Cytochrome c subunit minibinder: swap-by-swap notes

The target is the cytochrome c subunit of a cbb3-type cytochrome oxidase from Gemmatimonadaceae, part of an enzyme that passes electrons to oxygen. The binder is a 92-residue helical minibinder. Everything here, poses and outcomes alike, is computed; no assay has tested any of it.

Target: MNARVALVALGTALAATSASAQAPSDGKKIFGATCAACHQATGEGVPEKYPPLAGSEWVTGDEGRLVRVILHGLQGDVEVEGETFNGAMPAWGPTLSDPDIAAVATYIRASFGNKAAPVSTATVTQIRAATKSRATPWTAQELAQVLQVKK

Starting design: MAERLDELERGLRAYGVTDDEIDSARAEVRREHPDAEDDEERAATAKLVLKRRAKAMRSGQPVTMSRSELLELWAQAGQLLREARAERAARQ

The starting design lays its third and fourth helices against target loops running roughly from Q40 to G55, with E81 and E83 close by. On helix 3, binder K51 and K55 form salt bridges with target E48, binder A54 packs against target P47, and binder R58 hydrogen-bonds to the backbone of P47 while resting on E48. On helix 4, binder L70 and L71 cover target P47 and V46. Binder W74 packs on target E44 and P47 and hydrogen-bonds to the E44 backbone, A75 sits against T42 and E44, and R82 forms salt bridges with E44 and E81 and reaches the A54 backbone. The site is thus a small greasy patch ringed by acids.

Each candidate below changes one or two binder residues in the baseline, the best design so far. A candidate replaces the baseline only if it is predicted to bind better.

1. For the binder carrying R58F, association with the target is predicted to be favored over the baseline, so the swap is kept. The old arginine hydrogen-bonds to the backbone of target P47 and packs on E48. The phenylalanine gives up that bond and packs on target V46, E48 and K49 instead. A likely reason is that a flat aromatic ring suits this partly greasy surface, enough to outweigh the lost hydrogen bond.

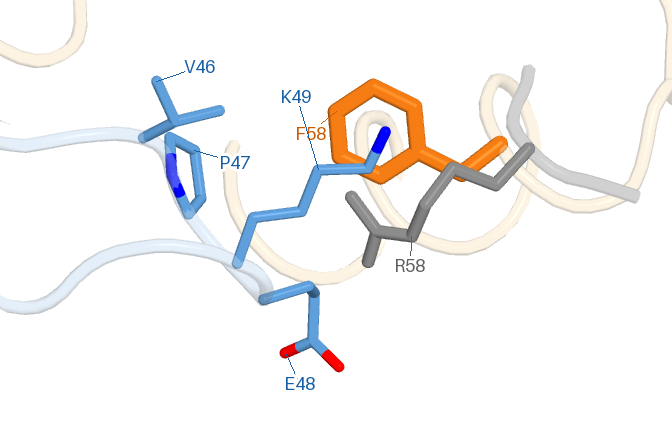
R58F on the binder, with target V46, P47, E48 and K49; old side chain gray, new one orange, target residues blue. The close-ups each come from a single predicted structure, whose polar contacts are dashed; the text follows the consensus of the predictions, so the two can differ.

2. The predicted effect of A44L + G78R on binding is null, and the baseline stays. Binder residue 44 touches nothing on the target before or after. At 78, glycine only grazes target E44, while arginine forms salt bridges with E44 and E81, packs on E44 and P52, and bonds to the A54 backbone. Binder R82 loses its packing on target A54. Perhaps the new arginine largely duplicates what R82 already supplies.

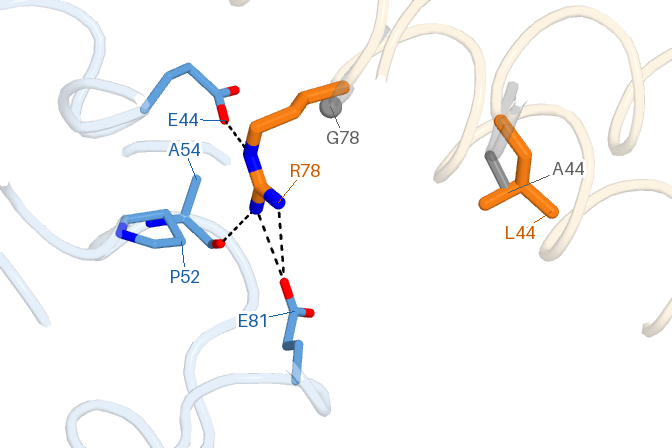
A44L and G78R on the binder, with target E44, P52, A54 and E81.

3. F58Y + S66T is a predicted gain for binding, and both swaps carry forward. Tyrosine keeps the packing on target E48 and K49, drops V46, and regains a hydrogen bond to the P47 backbone. Binder residue 66 has no steady target contact in either form. Tyrosine plausibly helps by pairing an aromatic ring with a polar group, though the two swaps are not separated here.

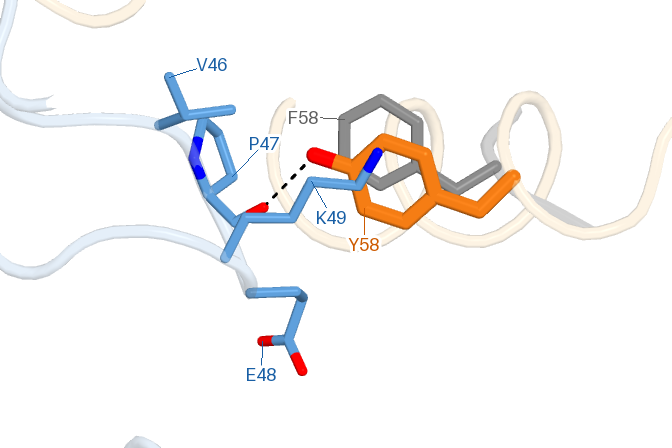
F58Y on the binder, with target V46, P47, E48 and K49.

4. One would expect the Y58R + L71F variant to bind the target much more weakly than the baseline, which is unchanged. In the baseline, Y58 bonds to the P47 backbone and packs on target E48 and K49, while L71 packs on V46. The model does not settle on a reliable placement for this variant, so its new contacts cannot be read, and the loss cannot be assigned to either swap.

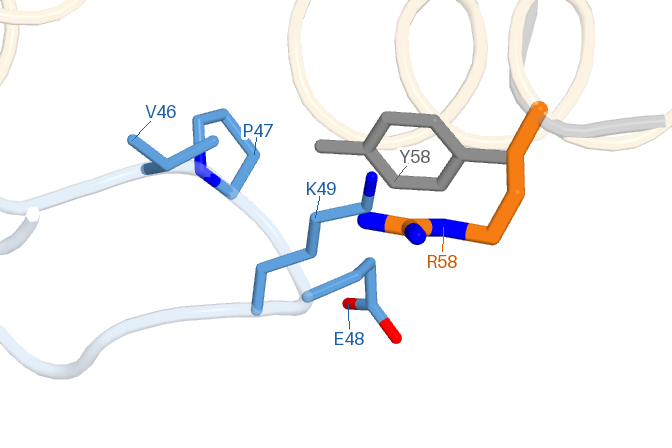
Y58R laid onto the earlier design's pose, with target V46, P47, E48 and K49.

5. For A54V + R82T, the predicted change in binding is a large decrease; neither swap is kept. Binder A54 packs on target P47, and R82 holds E44 and E81 by salt bridges and reaches the backbone of target A54. Again the variant's pose is too uncertain to interpret. Threonine has no charge to offer the two acids, which may contribute, but the valine could matter as well.

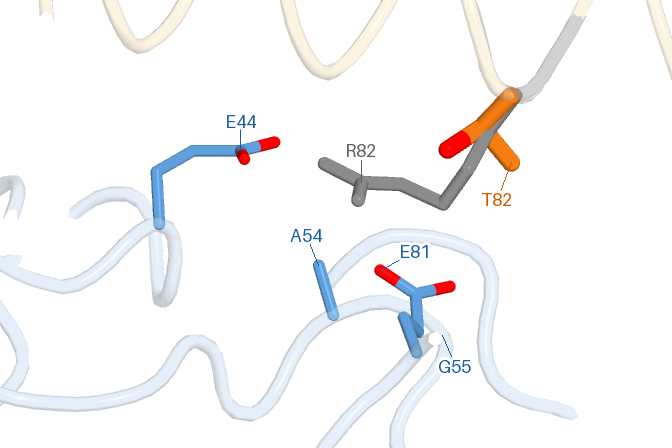
R82T laid onto the earlier design's pose, with target E44, A54, G55 and E81.

6. For the binder carrying A75V, association with the target is predicted to be strongly disfavored relative to the baseline, which stays. Valine touches the same target residues as alanine, T42 and E44, but neighboring binder W74 no longer packs on E44. The likeliest reading is that the added bulk is poorly tolerated in a snug spot, at the tryptophan's expense.

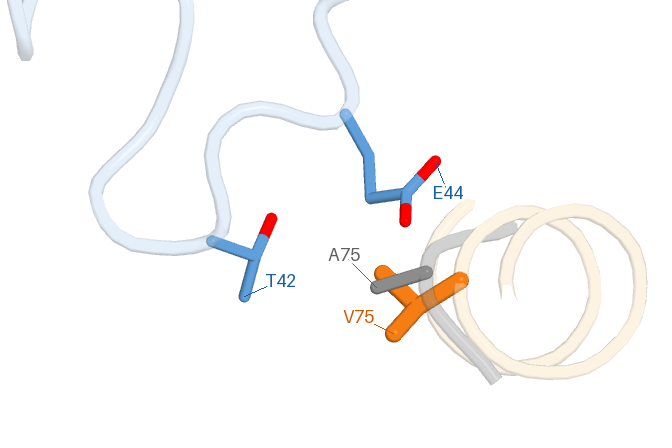
A75V on the binder, with target T42 and E44.

7. The predicted effect of Y58P + R67Q is strongly unfavorable, and the baseline stands. Proline leaves position 58 with no steady target contact, so the bond to the P47 backbone and the packing on E48 and K49 all go. Binder R67 only brushes target Q40 and V46, and glutamine still brushes V46. Proline also fits poorly inside a helix, which probably adds to the damage, though the swaps were made together.

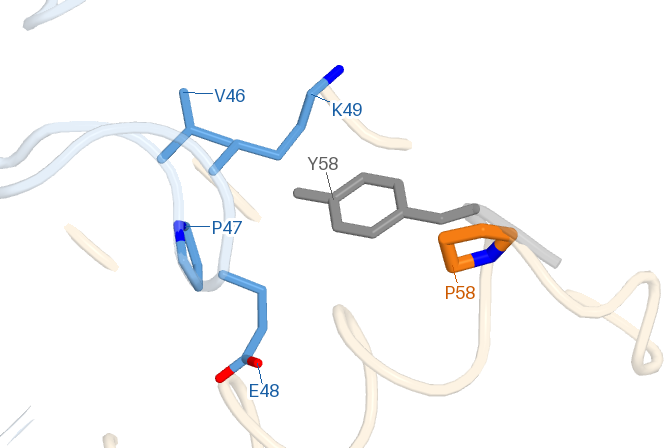
Y58P on the binder, with target V46, P47, E48 and K49.

8. K51E + L71F is a large predicted loss for binding, and it is set aside. In the baseline, K51 packs on target E48 and pairs with its charge, while L71 covers V46. The variant has no dependable modelled pose. Glutamate would put a negative charge where the baseline has a positive one facing an acid, a plausible source of repulsion, but the phenylalanine came along with it.

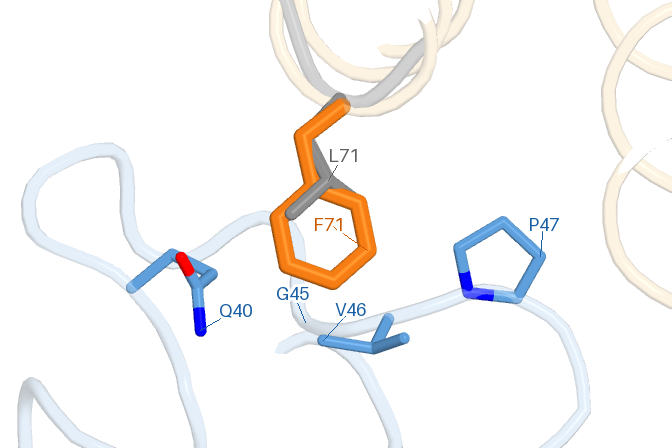
L71F laid onto the earlier design's pose, with target Q40, G45, V46 and P47.

9. One would expect the R67M + Q79L variant to bind the target about as tightly as the baseline, which is retained. Methionine gives up the arginine's light touches on target Q40 and V46, and leucine, like glutamine, only skims E44. Both positions appear to lie at the edge of the interface, where little is at stake in these changes.

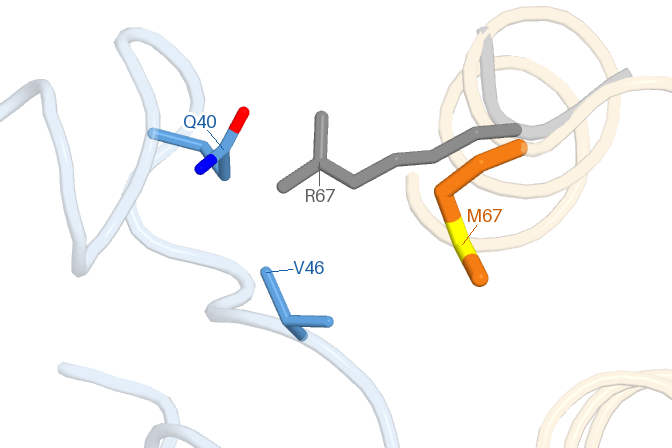
R67M on the binder, with target Q40 and V46.

10. For L71F alone, the predicted change in binding is a decrease, plain but short of the steepest losses above; the leucine stays. Phenylalanine still packs on target V46 and adds P47, yet binder Y58 loses its packing on E48 and W74 loses its packing on E44. The larger ring probably gains its contact by disturbing its neighbors.

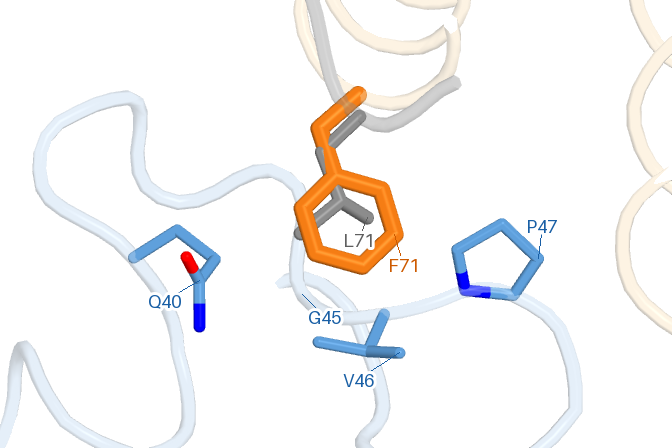
L71F on the binder, with target Q40, G45, V46 and P47.

11. For the binder carrying T64S, association with the target is predicted to be on par with the baseline, which does not change. Residue 64 lies in a binder loop and has no steady target contact as threonine or as serine. A small polar side chain replaces another, away from the interface, so a neutral result is unsurprising.

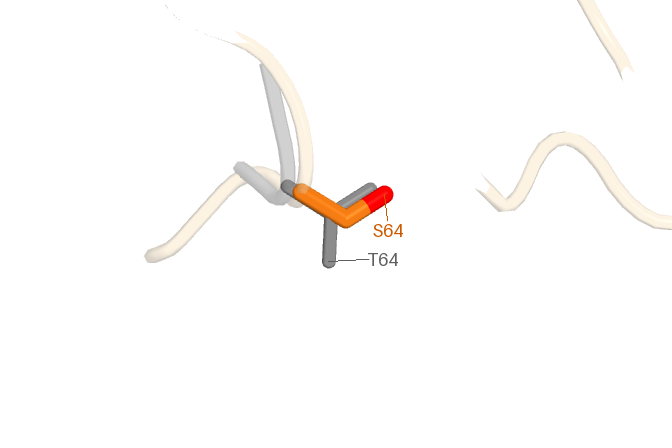
T64S on the binder, in a loop with no target residue close enough to be drawn.

12. The predicted effect of K55R + L71G is strongly unfavorable, so neither swap is adopted. Arginine at 55 keeps the packing on target E48 and adds a salt bridge to it. Glycine at 71 has no side chain to cover V46, and that contact vanishes. The lost greasy contact is the likelier cause, since position 55 gains on paper, but the pair does not prove it.

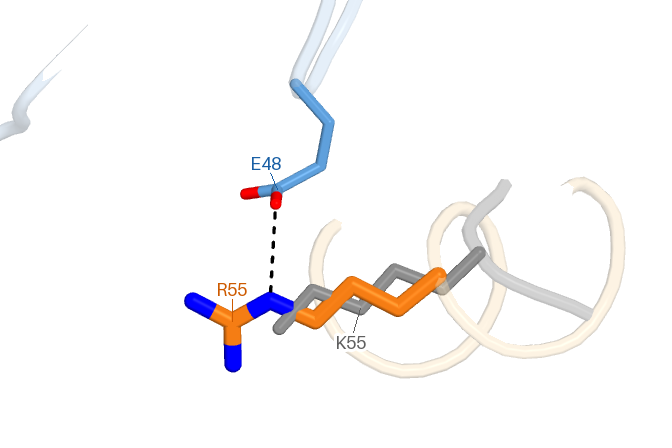
K55R on the binder, with target E48.

13. M1D + Y58N is a large predicted loss for binding, and the baseline stays. Residue 1 is clear of the target in both forms. Asparagine at 58 loses the bond to the P47 backbone and only grazes target E48 and K49. It is polar but small and has no aromatic ring, which probably leaves this spot underfilled.

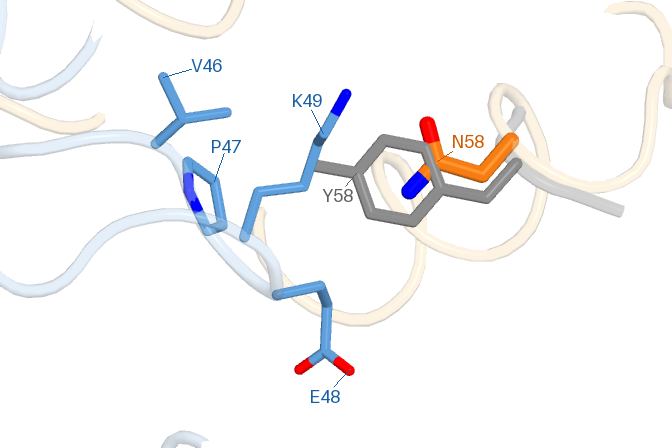
Y58N on the binder, with target V46, P47, E48 and K49.

14. One would expect the A75V + G78R variant to bind the target far more weakly than the baseline, which is kept. Arginine at 78 again pairs with target E44 and E81, and binder K47 gains a salt bridge with E83. Meanwhile W74 loses its packing on E44, and R82 loses both its link to E81 and its bond to the A54 backbone. Added charge pairs do not appear to make up for valine at 75, which is also predicted to be costly alone.

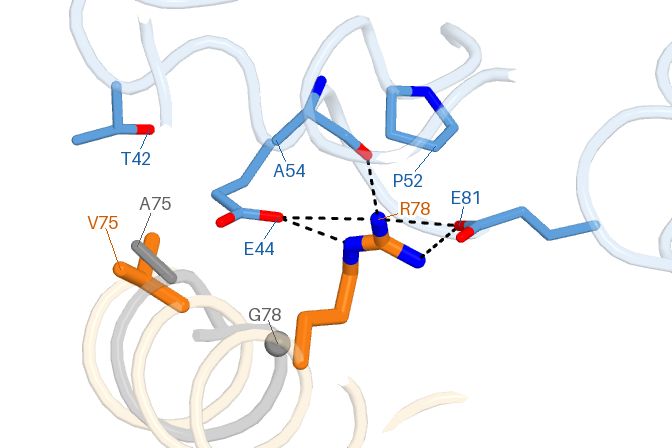
A75V and G78R on the binder, with target T42, E44, P52, A54 and E81.

15. For Y58N + R82F, the predicted change in binding is a large decrease, and the baseline holds. The swaps remove the tyrosine at 58 and the arginine that pairs with target E44 and E81. No trustworthy pose emerges, so the new contacts are unknown. Phenylalanine cannot answer the acids' charge, a possible factor alongside the asparagine.

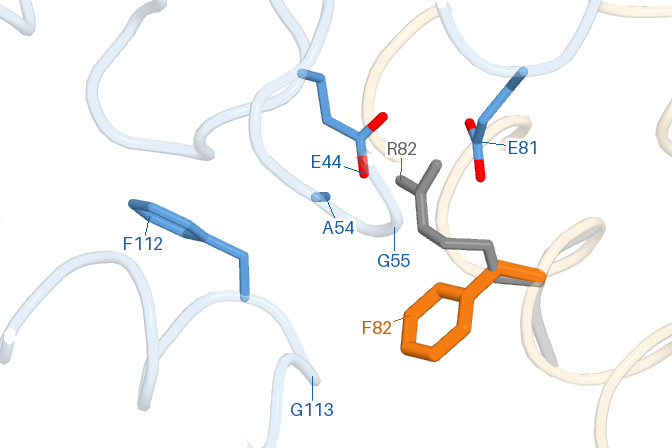
R82F laid onto the earlier design's pose, with target E44, A54, G55, E81, F112 and G113.

16. For the binder carrying M1S + Q79R, association with the target is predicted to be favored over the baseline, and both swaps are carried forward. The contacts do not explain it: residue 1 stays clear of the target, and arginine at 79 grazes E44 no more firmly than glutamine did. A positive charge near an acid may help at a distance, but that is a guess.

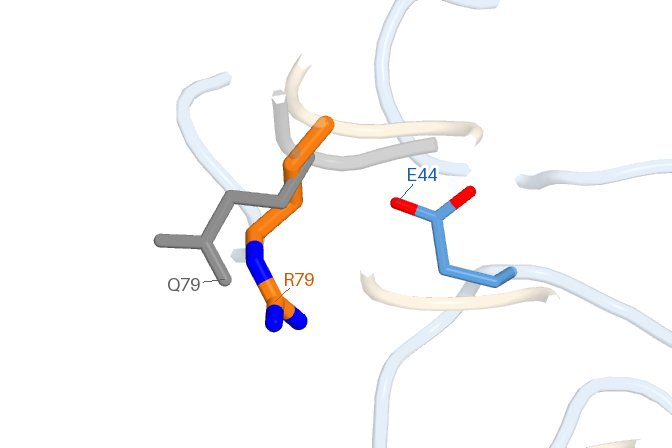
Q79R on the binder, with target E44.

The best design overall is this last one, carrying R58Y, S66T, M1S and Q79R relative to the start. It is predicted to bind far better than the starting design, and its modelled interface is confident.

Final design: SAERLDELERGLRAYGVTDDEIDSARAEVRREHPDAEDDEERAATAKLVLKRRAKAMYSGQPVTMTRSELLELWAQAGRLLREARAERAARQ

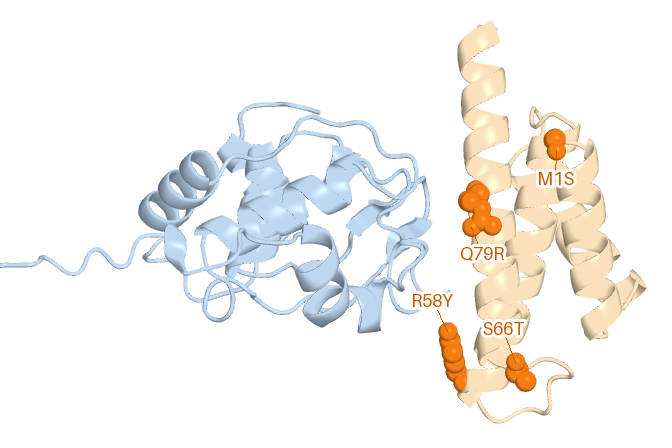
The whole final complex, target pale blue and binder pale orange, with the side chains that differ from the start as orange spheres.

What this target wants from a binder

The predictions favor a compact greasy core framed by positive charge. At 58, they favor an aromatic side chain, with tyrosine also reaching the P47 backbone; proline and asparagine fare badly in every pairing tried. At 71, leucine suits target V46: phenylalanine is worse even alone, and glycine does badly alongside K55R. At 75, alanine fits beside T42 and E44, and valine is too much. Binder L70 and W74, which cover P47 and E44, were never swapped, so their importance is inferred from contacts only.

Around that core, the acids E44, E48, E81 and E83 call for lysine or arginine, as at 51, 55 and 82. Losing the charge at 82 or reversing it at 51 goes with large predicted losses, though always with a second swap present. More charge is not automatically better, as G78R shows. Edge positions such as 67 and 79 tolerate change, and Q79R may even help. What to avoid is extra bulk at 71 or 75, and small or helix-breaking residues at 58.